Tuning a minibinder against an HTH crp-type domain

The target, an HTH crp-type domain-containing protein from Gammaproteobacteria: MIALLEDVTFSAIDTRLSKVLLAEESGIITLTHQELATKLGSAREVISRHLKRFEAYGWVSLNRGTVTLLDTEALGKIADKH

The starting design, a helical minibinder of 83 residues: SRAAKRILKRAKTVLKNGSENIIKAFLDFAKFVVKKAEKKKKSKKIIKYLKELIKYAKKLLKEPGNKKIMKKIIEIAIKIANQ

The site is mostly strands and loops. Target Ile28 and Leu70 offer hydrophobic surface, with polar residues such as Glu25, Ser61, Asn63 and Thr68 nearby, and the binder meets them with its first two helices. All structures and outcomes here come from computation, not from experiment. Each round mutates the best design so far, called the template.

Round 1 makes F32M in binder helix 2, where Phe32 rests against target Leu70 and Asp71. Would this variant be a stronger or a weaker candidate for binding?

Prediction: Much weaker, it seems. The binder no longer settles into a reliable position, which suggests that a flexible methionine cannot replace the broad, rigid ring.

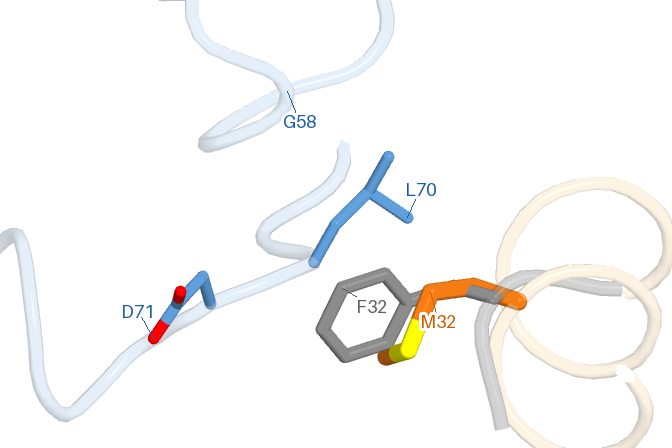
F32M beside target Gly58, Leu70 and Asp71, with the old side chain gray, the new one orange and target residues blue. Each close-up shows one of several predicted models, with close polar atoms joined by dashes; the text counts only contacts that most of the models share.

Round 2 changes the same Phe32, against target Leu70 and Asp71, to tyrosine. Is F32Y harmful or helpful to the complex?

Prediction: Helpful, and F32Y enters the template. Tyr32 keeps the same partners. Its hydroxyl may suit the polar surroundings of Asp71, though the contacts alone do not explain the gain.

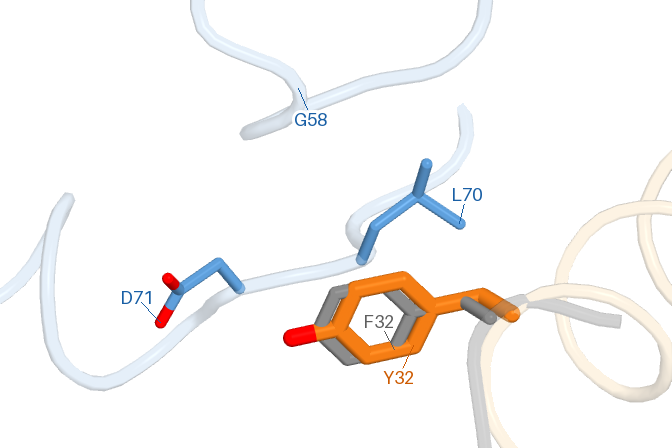
F32Y with target Gly58, Leu70 and Asp71.

Round 3 moves to binder Phe29, which leans on target Leu70 from helix 2. Does F29T reduce the predicted affinity?

Prediction: No, it raises it, and F29T is kept. Thr29 only grazes target Thr68 and Leu70. Elsewhere, binder Arg6 gains a hydrogen bond to the Leu70 backbone, and binder Thr13 meets target Ile28 as binder Ile22 leaves it. Removing the bulky ring may let helix 1 settle closer.

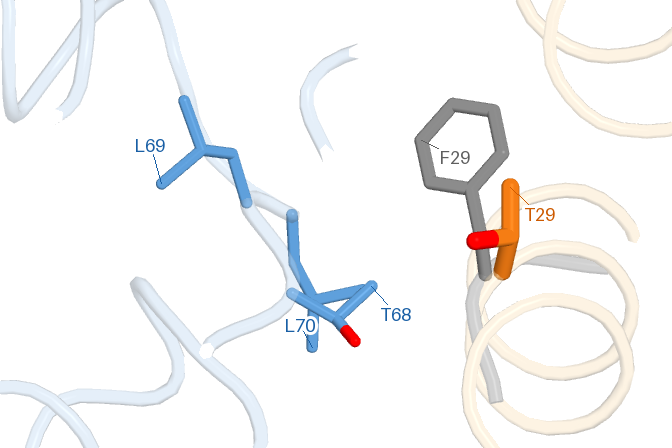
F29T with target Thr68, Leu69 and Leu70.

Round 4 makes Y32S, replacing the binder ring that lies on target Leu70 and Asp71. Would this be a stronger or a weaker candidate?

Prediction: Far weaker, it seems. No convincing bound arrangement emerges, probably because serine, despite its hydroxyl, supplies little of tyrosine's packing surface.

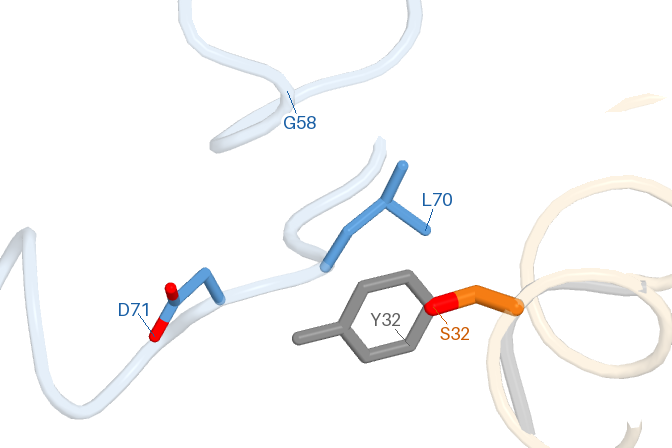
Y32S laid onto the earlier design's pose, with target Gly58, Leu70 and Asp71.

Round 5 combines R6M, R10Q and T13N in helix 1. Binder Arg6 hydrogen-bonds to target Thr72 and the Leu70 backbone. Binder Arg10 bonds to the backbone of target Ser26 and Leu69 and lies against Gly27 and Ile28, while binder Thr13 also touches Ile28. Is the trio harmful or helpful?

Prediction: Very harmful. Met6 touches Thr72 but makes no hydrogen bonds, Gln10 keeps only the Ser26 bond and Ile28 contact, and Asn13 just brushes Ser26. Lost hydrogen bonds are a plausible cause, but no single mutation can be blamed.

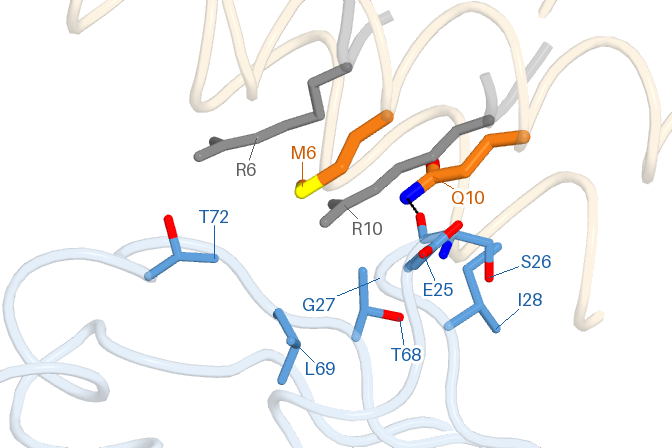
R10Q and R6M with target residues including Ser26, Ile28, Leu69 and Thr72.

Round 6 tries R10Q, T13V and K24Q. Binder Arg10 again starts out bonded to the target backbone at Ser26 and Leu69, Thr13 touches target Ile28, and Lys24 in helix 2 rests on target Asn63. Does this set reduce the predicted affinity?

Prediction: No, it raises it, and all three join the template. Gln10 bonds to the Ser26 backbone and touches Ile28, while Val13 and Gln24 only skim Ser26 and Asn63, respectively. These sparser contacts do not explain the gain. Because R10Q appears in both rounds, the previous loss more likely involves R6M or T13N.

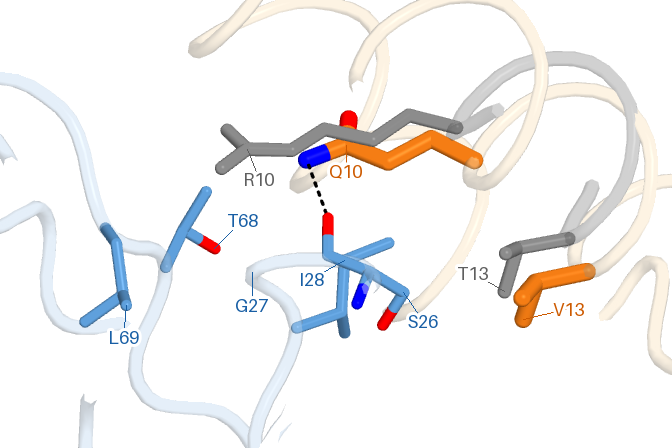
R10Q and T13V with target Ser26, Gly27, Ile28, Thr68 and Leu69.

Round 7 makes A25V in helix 2, where binder Ala25 sits against target Ile28 and Thr68. Would the variant be a stronger or a weaker candidate?

Prediction: Much weaker, it seems. The binder finds no dependable placement. Space here is probably too tight for a branched side chain, which would push the helix away.

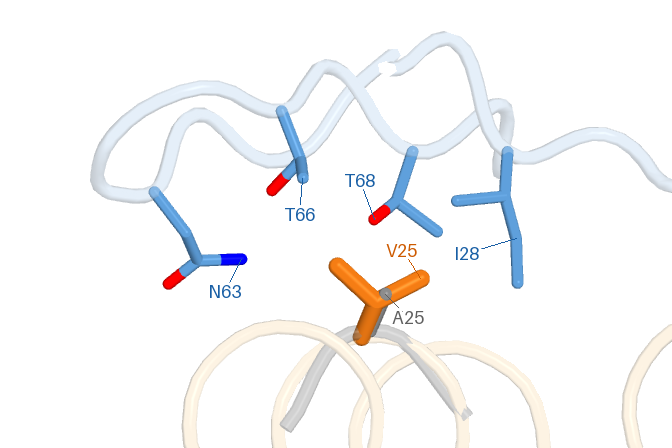
A25V with target Ile28, Asn63, Thr66 and Thr68.

Round 8 repeats Y32S on the updated template, whose Tyr32 still covers target Leu70 and Asp71. Is it harmful or helpful in this setting?

Prediction: Very harmful. This time a complex is modelled, with Ser32 touching only Leu70. Binder Arg6 loses its bond to the Leu70 backbone and leans on target Thr72, while binder Lys36 gains a bond to that backbone. The reshuffle apparently cannot make up for the missing ring.

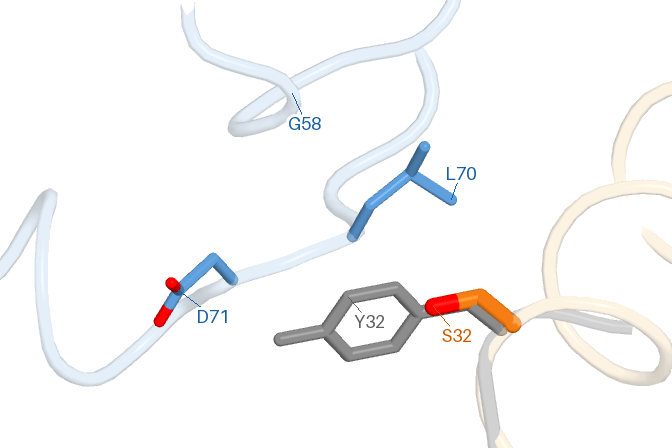
Y32S with target Gly58, Leu70 and Asp71.

Round 9 turns to binder Lys9 in helix 1, which touches target Glu25 and Ser26 and forms a salt bridge with the glutamate. Does K9R reduce the predicted affinity?

Prediction: No, it leaves it about as is. Arg9 keeps the same contacts and salt bridge, so either positive side chain seems to serve. The template retains lysine.

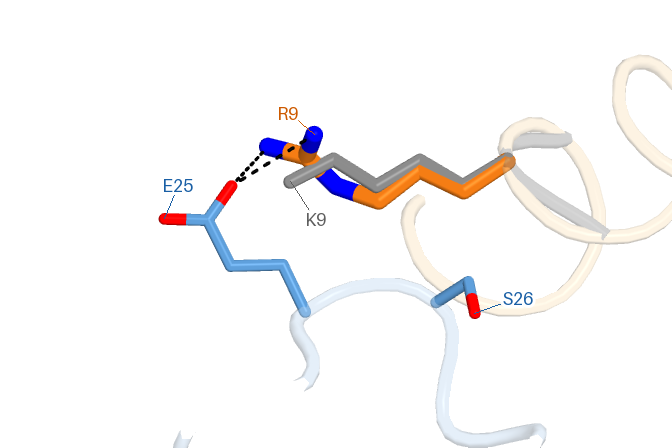
K9R with target Glu25 and Ser26.

Round 10 makes A25S at the binder alanine facing target Ile28 and Thr68. Would this be a stronger or a weaker candidate?

Prediction: Neither; it seems equivalent, and alanine stays. Ser25 preserves the packing and adds hydrogen bonds to target Thr66 and Thr68. Serine appears small enough to fit, but its new bonds may only repay the cost of taking a hydroxyl out of water.

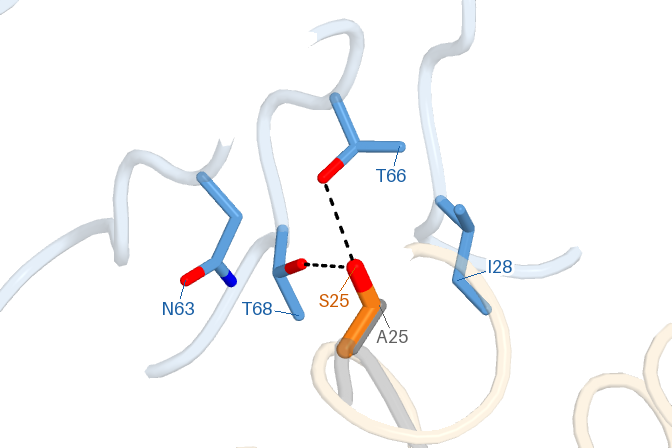
A25S with target Ile28, Asn63, Thr66 and Thr68.

Round 11 reverses the charge of binder Glu52, a helix 3 residue with no lasting target contact. Is E52K harmful or helpful?

Prediction: Neither; roughly neutral, and it is not kept. Lys52 also stays clear of the target, which likely explains the indifference.

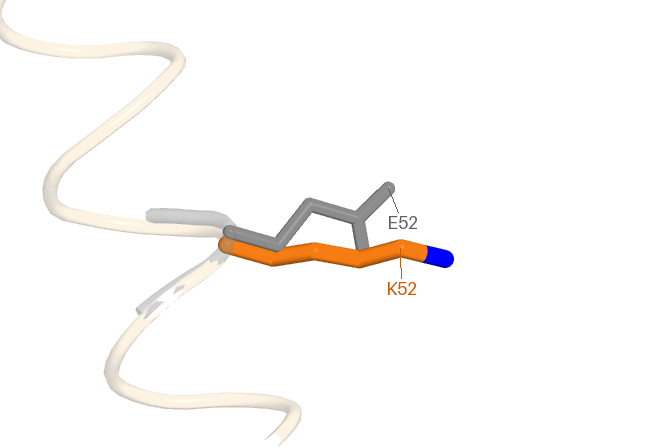
E52K, with no target residue close enough to draw.

Round 12 makes E75K in helix 4, where binder Glu75 lies away from the interface. Does it reduce the predicted affinity?

Prediction: No, it leaves it much the same, and the template is unchanged. Lys75 finds no partner, so its charge is presumably too distant to matter.

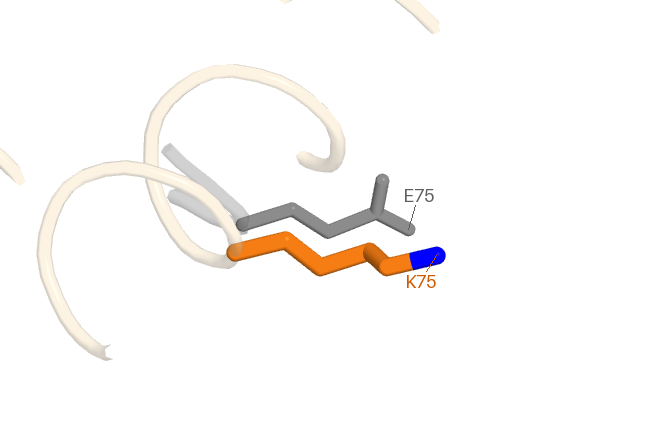
E75K, with no target residue near enough to show.

Round 13 trims binder Val34, which belongs to helix 2 but does not steadily touch the target. Would V34A be a stronger or a weaker candidate?

Prediction: Neither; it seems equivalent, and valine stays. Ala34 does not engage the target either, suggesting that even a binding helix has positions with some freedom.

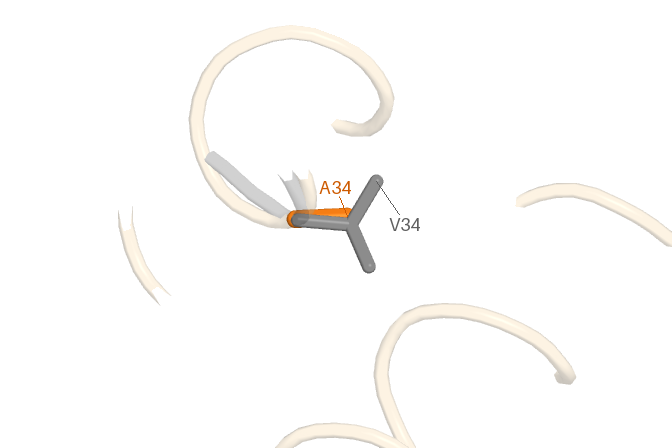
V34A, with no target residue within drawing range.

Round 14 combines Q10T, K42A and I46V. Binder Gln10 bonds to the target Ser26 backbone and touches Ile28, while binder Lys42 in a loop and Ile46 in helix 3 have no regular target partners. Is the combination harmful or helpful?

Prediction: Harmful. Thr10 keeps Ile28 but loses the backbone bond. Binder Val13 gains contact with Ile28, yet Arg6 loses its bond to target Thr72 and Lys9 leaves target Ser26. Threonine may be too short to reach the backbone, although Ala42 and Val46, still off the interface, could contribute through the fold.

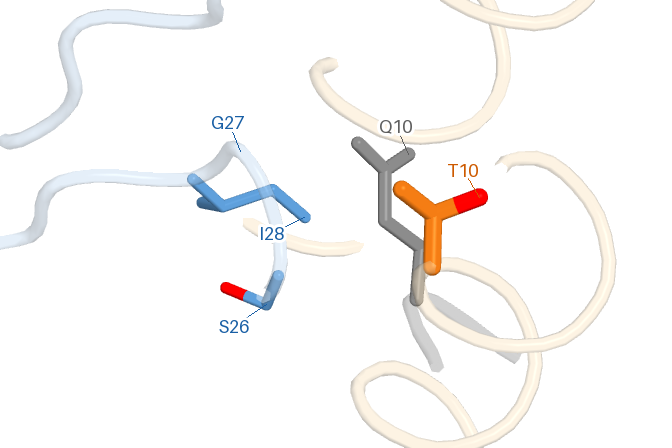
Q10T with target Ser26, Gly27 and Ile28.

Round 15 makes R6Y, Q10E and F26W. Binder Arg6 touches target Ser26 and bonds to Thr72 and the Leu70 backbone. Binder Gln10 engages the Ser26 backbone and Ile28, and the binder's own Phe26 in helix 2 grazes Ile28. Do these mutations reduce the predicted affinity?

Prediction: Yes, they reduce it sharply, leaving no well-defined complex. Tyrosine may fail to replace arginine's hydrogen bonds, glutamate may be repelled by target Glu25, and tryptophan may crowd its neighbours. Their effects cannot be separated here.

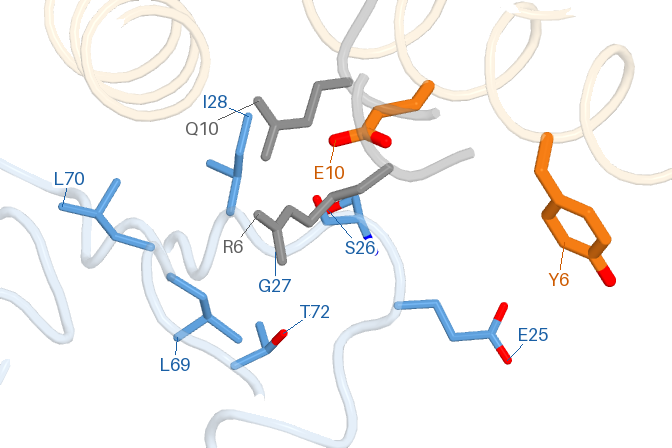
R6Y and Q10E laid onto the earlier design's pose, with target residues including Glu25, Ser26, Ile28, Leu70 and Thr72.

Round 16 makes A25I, replacing the binder methyl group that meets target Ile28 and Thr68. Would this be a stronger or a weaker candidate?

Prediction: Far weaker, it seems. As with valine, the binder cannot be placed with confidence. Since alanine and serine both fit, branched bulk is the likely problem.

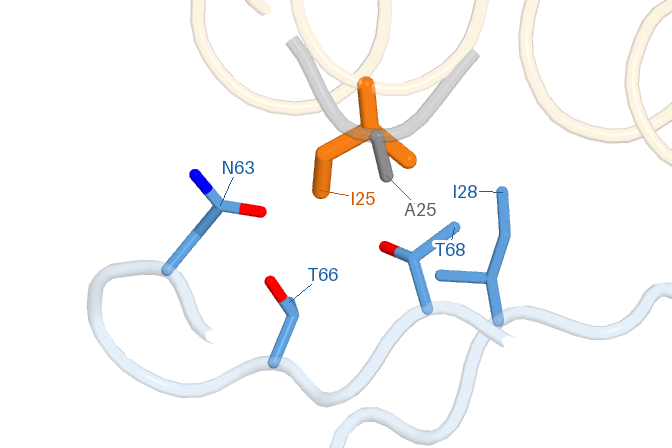
A25I with target Ile28, Asn63, Thr66 and Thr68.

The best design is the round 6 template, which carries R10Q, T13V, K24Q, F29T and F32Y. It is predicted to be far better than the start, with a confidently modelled interface.

Its sequence: SRAAKRILKQAKVVLKNGSENIIQAFLDTAKYVVKKAEKKKKSKKIIKYLKELIKYAKKLLKEPGNKKIMKKIIEIAIKIANQ

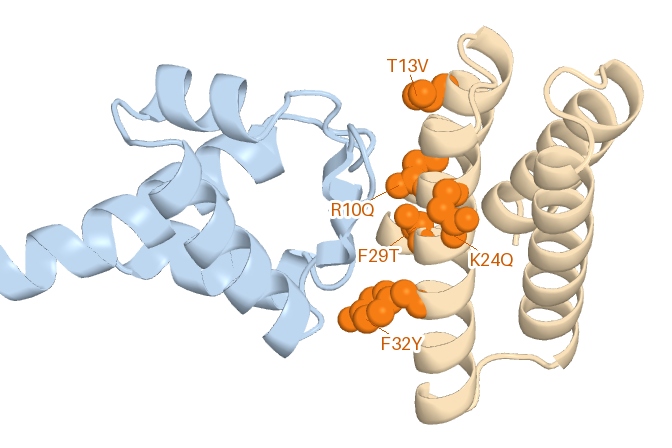
The final complex, with the target pale blue, the binder pale orange and side chains that differ from the start as orange spheres.

On binder helix 2, the predictions favor an aromatic ring at position 32, preferably tyrosine, over target Leu70 and Asp71, and a small alanine or serine at 25 against target Ile28 and Thr68. At 29, threonine does better than phenylalanine. Binder Asp28 bonds to target Ser61 and Asn63, and binder Asn21 touches target Thr66, though neither is tested by mutation.

On helix 1, the favored designs place a positive residue at 9 beside target Glu25, and long hydrogen-bond donors, Arg6 and Gln10, within reach of the target backbone. Support for those last two comes from combined mutations and is less certain. Single changes away from the interface make little computed difference. The predictions argue against losing the ring at 32, putting branched bulk at 25 and, more tentatively, giving up the hydrogen bonds that binder Arg6 and Gln10 make to the target backbone.